# Side-chain changes in a minibinder against sirohydrochlorin cobaltochelatase

Target, sirohydrochlorin cobaltochelatase from Brachymonas denitrificans (possibly a single domain): MTEMDGALLVAHGSRDPAWSQPFEAVAQLLKAGRPGLAVELGFVEIQEPKCLAAGDALARQGCRHVLVIPMFLGAGHHVRVDMAKLLEQLSANWRGVEWRLAPAIGEMPAFHQAVAGVLNEALRTRLDV

Starting binder, 63 residues: SSNLTIEEMLAGAFMISEQMVTNPDMDREFAARLLRLFIRDAKKQGNEELAKVFKKLLKAVQQ

The two are predicted to dock like this:
Amino acid sequence: MTEMDGALLVAHGSRDPAWSQPFEAVAQLLKAGRPGLAVELGFVEIQEPKCLAAGDALARQGCRHVLVIPMFLGAGHHVRVDMAKLLEQLSANWRGVEWRLAPAIGEMPAFHQAVAGVLNEALRTRLDV
Amino acid sequence: SSNLTIEEMLAGAFMISEQMVTNPDMDREFAARLLRLFIRDAKKQGNEELAKVFKKLLKAVQQ
């Protein structure tokens, strides 16, 4: 079984950097739970670093097996095309690195369960008022 | 009374952040209510770092 030594988190980006804080928190939790894992957060637009530069940073850190994780609620056609292009570019730049695309976080059953838990608490609180 | 897990709070915050970027019709008052719950539960768990993350988001939602 191939062990991942790098994770590239991909987010949209925003004019207000507050909106990247949850993704930064996830990155820190990954690092804390897996001390040998290199983690970089890259943005599609607006914020720096952009996705390609973040992937380059992982390769320069010596990563050989990188999981690319789209931090999106869904993976429609545009997301799939953009991620495929990103992986092609990274693979062309870094032939010794395997880049593997994960499902978008919003497509994962564990994410669905966590969101349902939040919504159940919100509904309970409103019913109590 | 149940507390939200760190995983649940982060998933909710992720949802809010993604929707704020991608959905101009997002219900900001509902988002603010969720973030207040996340701040409460993070503090109850002694997680002041995560509470700070949610306070920054709440400020941005309310502008």
């Amino acid at each position: 079984m191939t062990e991942m030594d790098g994770a590239l988190l991909v987010a949209h980006g925003s004019r207000d950097p507050a909106w990247s804080q949850p993704f930064e928190a996830v990155a820190q939790l990954l690092k804390a739970g897996r001390p040998g894992l290199a983690v970089e957060l890259g943005f599609v637009e607006i914020q720096e670093p952009k996705c390609l530069a973040a992937g380059d940073a992982l390769a320069r850190q010596g990563c050989r097996h990188v999981l690319v994780i789209p931090m999106f609620l869904g993976a429609g056609h545009h997301v799939r095309v953009d991620m495929a292009k990103l992986l092609e570019q990274l693979s062309a730049n870094w032939r010794g690195v395997e880049w593997r695309l994960a499902p978008a976080i919003g497509e994962m059953p564990a994410f669905h369960q966590a969101v349902a838990g939040v919504l159940n608490e919100a509904l309970r609180t409103r019913l109590d008022v | 009374s149940s507390n939200l897990t760190i995983e649940e709070m982060l998933a909710g915050a992720f949802m809010i952040s993604e929707q704020m970027v991608t959905n101009p019709d997002m219900d900001r008052e509902f988002a603010a209510r969720l973030l207040r719950l996340f701040i409460r539960d993070a503090k109850k768990q002694g997680n002041e770092e995560l509470a700070k993350v949610f306070k920054k988001l709440l400020k941005a939602v309310q502008q």

In the starting model, binder helix 1 lay across a largely hydrophobic target surface that included W19, P22, F23, L73 and F111, and binder E18 formed a hydrogen bond to target H12. The binder's N-terminal loop and helix 2 met the target helix bearing V118, E121 and A122, while helix 3 covered target W19 and Q21.

All structures and outcomes were computed, and none was confirmed by experiment. Each variant was compared with the parent sequence, meaning the best design at that point, and its changes were carried forward only where stated.

## Binder helices at the margins of the site

The combined effect of M15->Y and K56->H on binding was predicted to be detrimental. M15, in helix 1, had grazed target L73 and V115, and K56, in helix 3, had packed against target Q21. The variant could not be placed reliably on the target, so its contacts were unknown and neither change could be singled out.

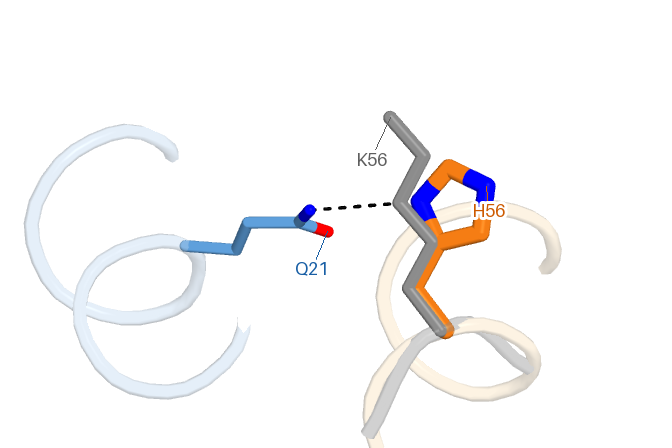
K56->H is shown near target Q21, with the old side chain in gray, the new one in orange and target residues in blue. Each close-up shows one of several predicted models, with close polar atoms joined by dashes; the text follows the consensus of the predictions, so the two can differ.

A variant with L50->Y and A60->L, both in helix 3, was expected to come out level with the parent sequence. Y50 added a light touch on target L29 to leucine's marginal contact with A25. L60 reached beyond target W19 to D16 and A18, while binder R33 lost its packing on target R126. The wider coverage brought no net benefit.

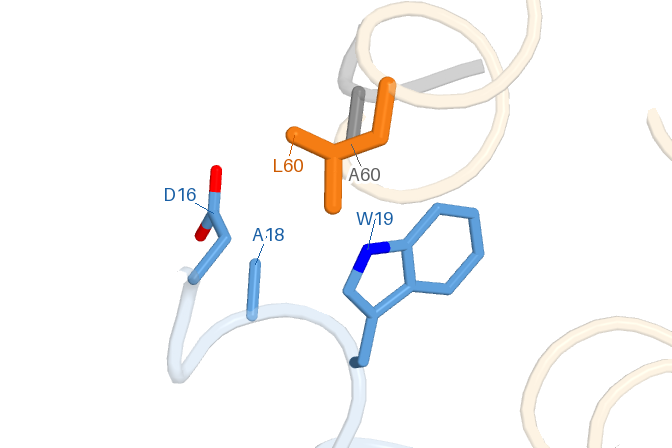
A60->L is shown with target D16, A18 and W19.

With A13->G in helix 1, predicted affinity stayed about the same. Removing the methyl group left only a faint contact with target P22, and binder L34 no longer packed on target V118. Although glycine generally destabilizes helices, no cost was apparent here.

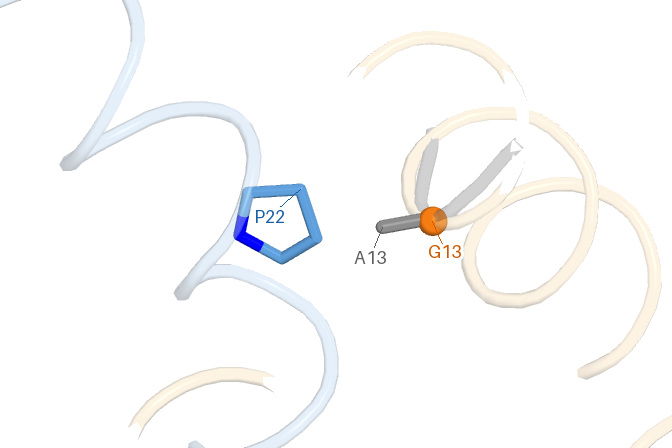
A13->G is shown with target P22.

The modelled effect of L37->I in helix 2 was neutral. Leucine had skimmed target E121, A122 and T125, whereas isoleucine packed against E121 and T125, and binder R33 lost its packing on target R126. Either aliphatic shape seemed acceptable at this partly polar edge.

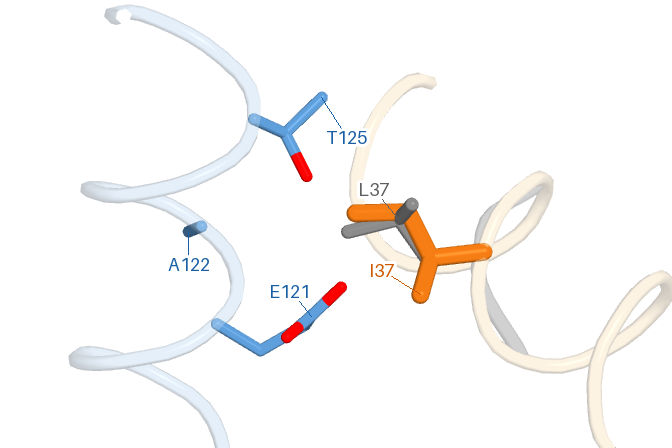
L37->I is shown with target E121, A122 and T125.

I6->Y, near the start of helix 1, was expected to perform on a par with the parent sequence. The ring turned a slight contact with target L29 into packing, and binder L10 gained contact with target P22. Binder R33 lost both its packing on target R126 and its closeness to that like charge. Together these shifts offered no advantage.

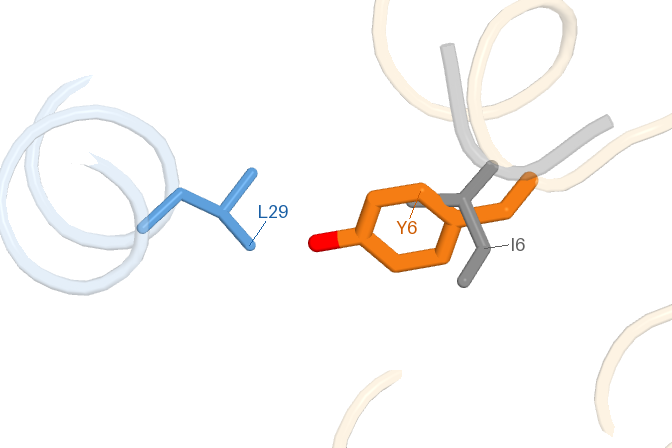
I6->Y is shown with target L29.

With F38->Y in helix 2, predicted affinity decreased. Phenylalanine had packed on target V118, but the variant yielded no dependable binding pose. The added hydroxyl may have been hard to accommodate in a nonpolar environment without a hydrogen-bond partner.

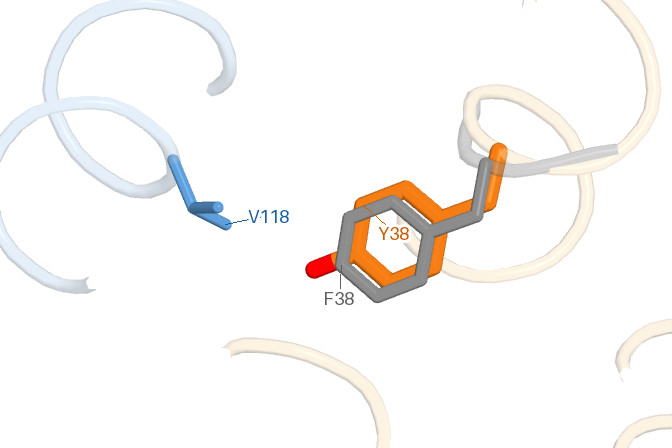
F38->Y is shown with target V118.

The computed effect of L50->Y alone was neutral. Tyrosine again only brushed target A25 and L29, where leucine had brushed A25. This suggested that the earlier pairing with A60->L had not concealed large opposing effects.

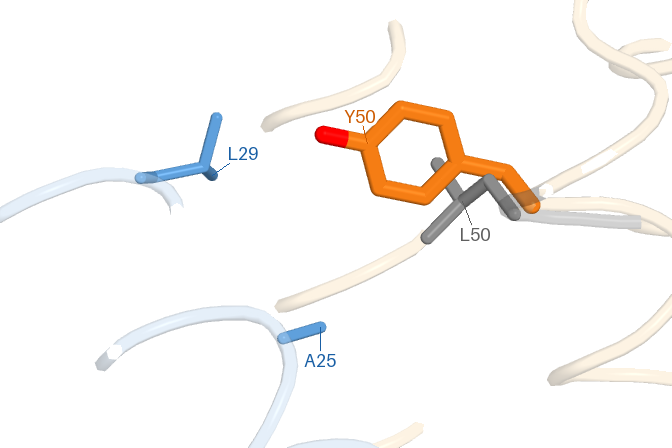
L50->Y is shown with target A25 and L29.

## Helix 1 beside target W19 and F111

M20->Q was predicted to come out ahead of the parent sequence and was carried forward. Both side chains packed on target W19, and the polar amide may have suited a position close to solvent. In helix 2, binder F30, R33 and L34 gained packing on target L127, F30 left target L119, and R33 moved away from the like charge of target R126. The contacts did not establish which difference mattered.

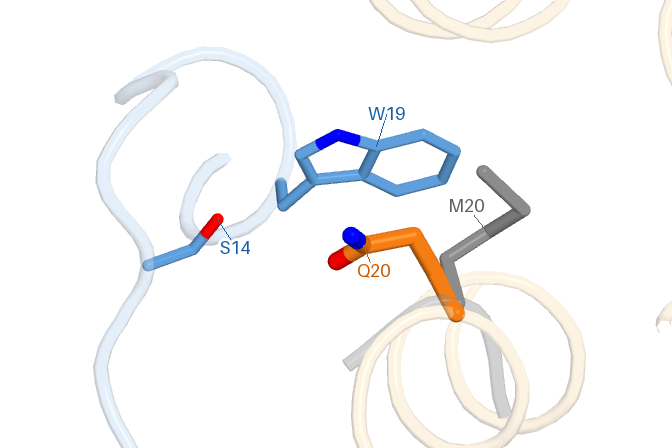
M20->Q is shown with target S14 and W19.

With M15->V and S17->A together, predicted affinity increased, and both changes entered the parent sequence. V15 packed on target F111, where methionine had only grazed L73 and V115. A17 kept the packing on target W19 but gave up serine's hydrogen bond to that residue's backbone. Compact nonpolar groups plausibly suited this aromatic surface, and alanine favors helices, but the contributions could not be separated.

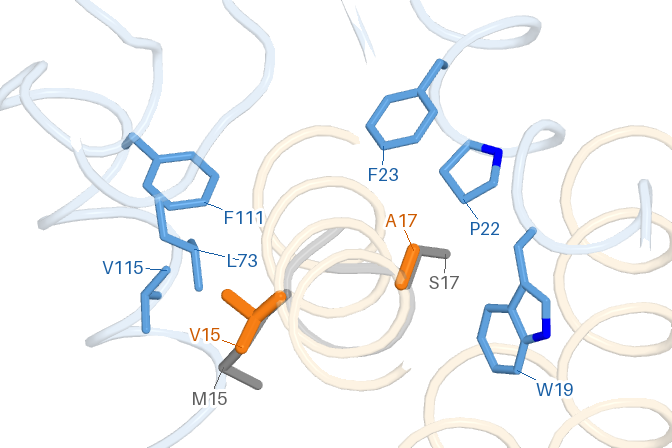
S17->A and M15->V are shown with target W19, P22, F23, L73, F111 and V115.

## The N-terminal segment and flanking positions

The effect of E8->D in helix 1 on binding was predicted to be unfavorable. Glutamate had packed along target A114 and G117, whereas the shorter aspartate barely reached these residues and V118. Binder L10 gained packing on target A25, but binder D41 came near the like charge of target E121. The extra methylene of glutamate probably helped cover this shallow surface.

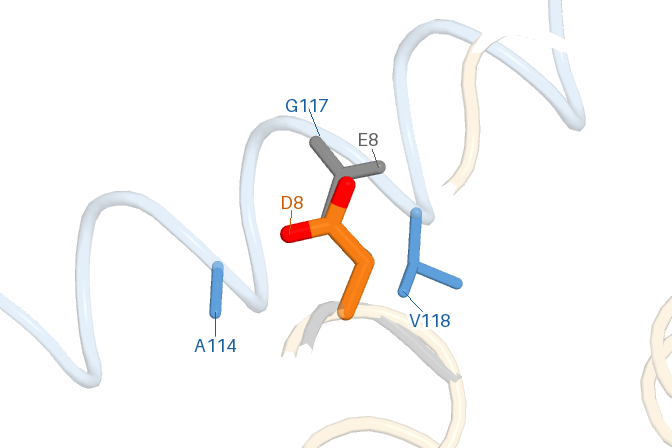
E8->D is shown with target A114, G117 and V118.

I6->F was expected to fall far behind the parent sequence. Phenylalanine packed on target L29, which isoleucine had scarcely touched, and binder V15 gained target L73, while binder D41 again approached target E121. Charge repulsion may have contributed. Tyrosine had made the same L29 contact without penalty in an earlier parent sequence, so ring size alone did not explain the loss.

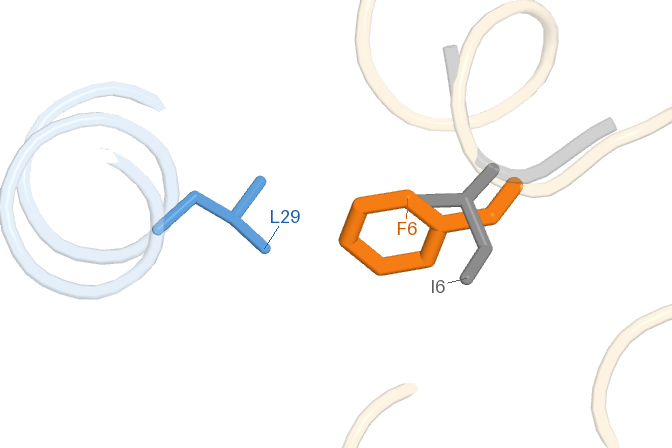
I6->F is shown with target L29.

With L50->A in helix 3, predicted affinity dropped sharply. Neither residue held a steady target contact in this comparison, so the interface offered no explanation. Since tyrosine had been tolerated, a large side chain may have been needed to support the binder's own fold.

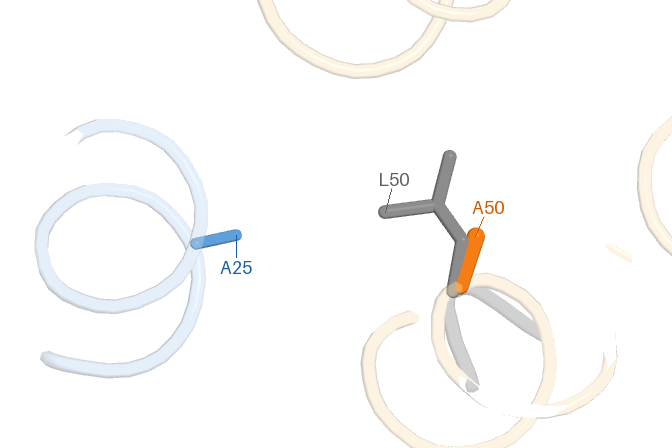
L50->A is shown with target A25.

The modelled effect of Q20->F in helix 1 was strongly detrimental. Phenylalanine packed on target W19, as glutamine and methionine had, but binder E18 lost its hydrogen bond to target H12. The rigid ring may have disturbed the seating of this end of the helix in a way that the flexible side chains did not.

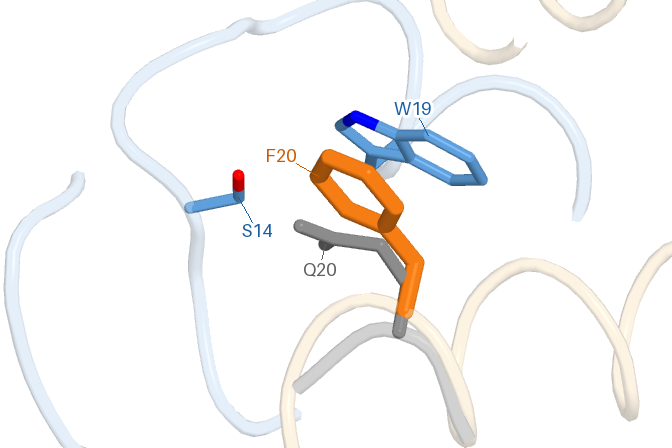
Q20->F is shown with target S14 and W19.

L4->P, in the N-terminal loop, was expected to finish well below the parent sequence. Leucine had packed on target V118 and E121, and with proline no trustworthy pose emerged. Proline's shorter reach and restricted backbone could each have disrupted that packing.

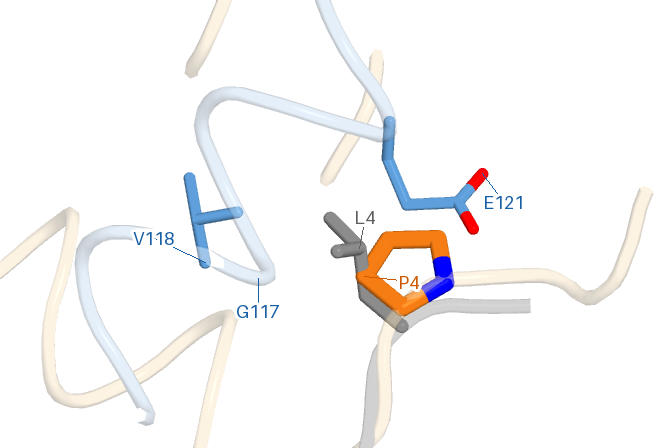
L4->P is shown with target G117, V118 and E121.

## The target surfaces at F23, L29 and A122

With F14->I in the middle of helix 1, predicted affinity rose substantially, and the change was kept. Phenylalanine had contacted target P22, F23, V26, M71, I105 and F111, whereas isoleucine packed only on F23 and F111. Binder L10 gained packing on target A25, and binder V15 on target L73. The smaller side chain may have let the helix settle more closely, making overall fit more important than the reach of one residue.

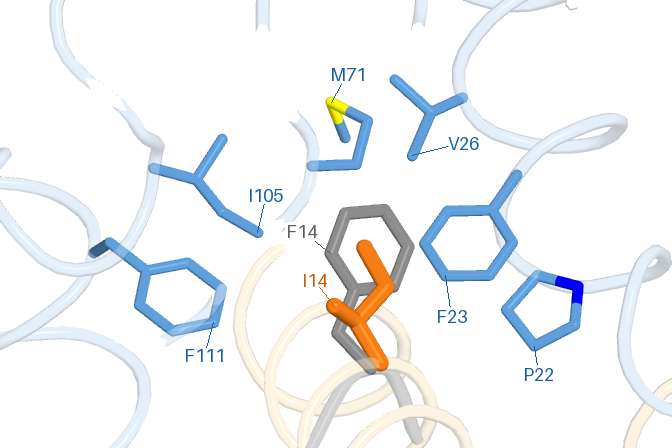
F14->I is shown with target P22, F23, V26, M71, I105 and F111.

The joint effect of I6->S in helix 1 and F30->Q in helix 2 was computed to be severely detrimental. I6 had lightly touched target L29, and F30 had packed on target A122. The variant's pose was too uncertain to interpret. Both changes replaced hydrophobic groups with polar ones and could have weakened the interface or the fold, but neither was examined alone.

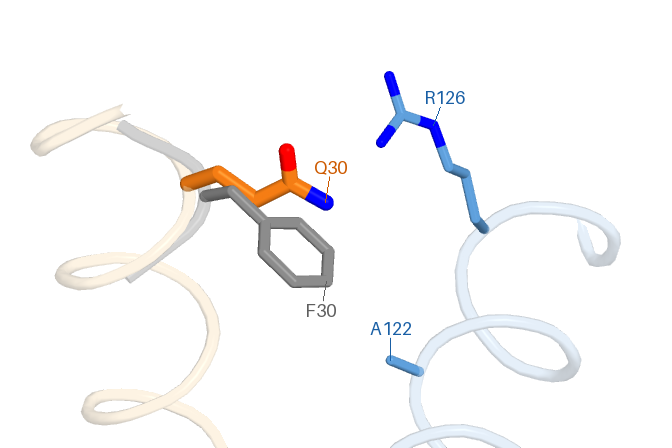
F30->Q is shown with target A122 and R126, with the variant superimposed on the pose of the parent sequence.

## The assembled interface

The best design carried F14->I, M15->V, S17->A and M20->Q. It was predicted to bind far better than the starting binder, with a confidently modelled interface.

Final binder: SSNLTIEEMLAGAIVIAEQQVTNPDMDREFAARLLRLFIRDAKKQGNEELAKVFKKLLKAVQQ

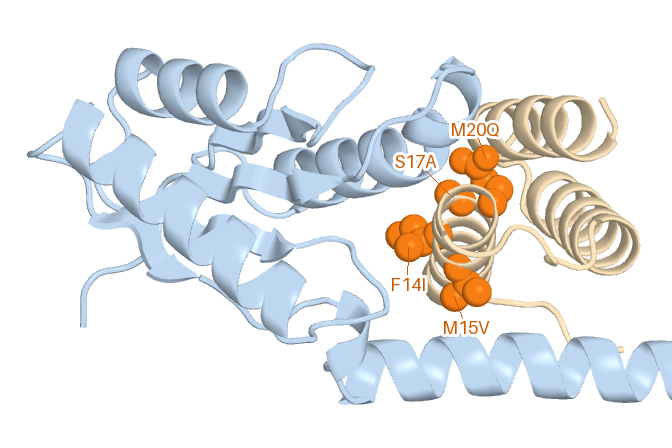
The final complex is shown with the target in pale blue, the binder in pale orange and the side chains that differ from the start as orange spheres.

The predictions favored a compact hydrophobic face on binder helix 1: isoleucine at 14 against target F23 and F111, and valine at 15 with alanine at 17, supported only as a pair, against target L73, F111, W19 and F23. At binder position 20, beside target W19, they preferred glutamine to methionine and especially to phenylalanine.

Around this center, the favored design kept binder L4 and F38 on target V118, E8 along target A114 and G117, and F30 on target A122. Binder L57, A60 and V61 gave nonpolar cover to target W19. Binder E18 hydrogen-bonded to target H12 and the L73 backbone, while binder S2 and R40 met target E121 through a hydrogen bond and a salt bridge, although these polar positions were never varied.

The predictions argued against proline at binder position 4, phenylalanine at 6, aspartate at 8, tyrosine at 38 and alanine at 50, and against the pairs Y15 with H56 and S6 with Q30. Extra bulk at the margins brought no predicted gain, and the largest predicted improvement came from a smaller side chain at the center.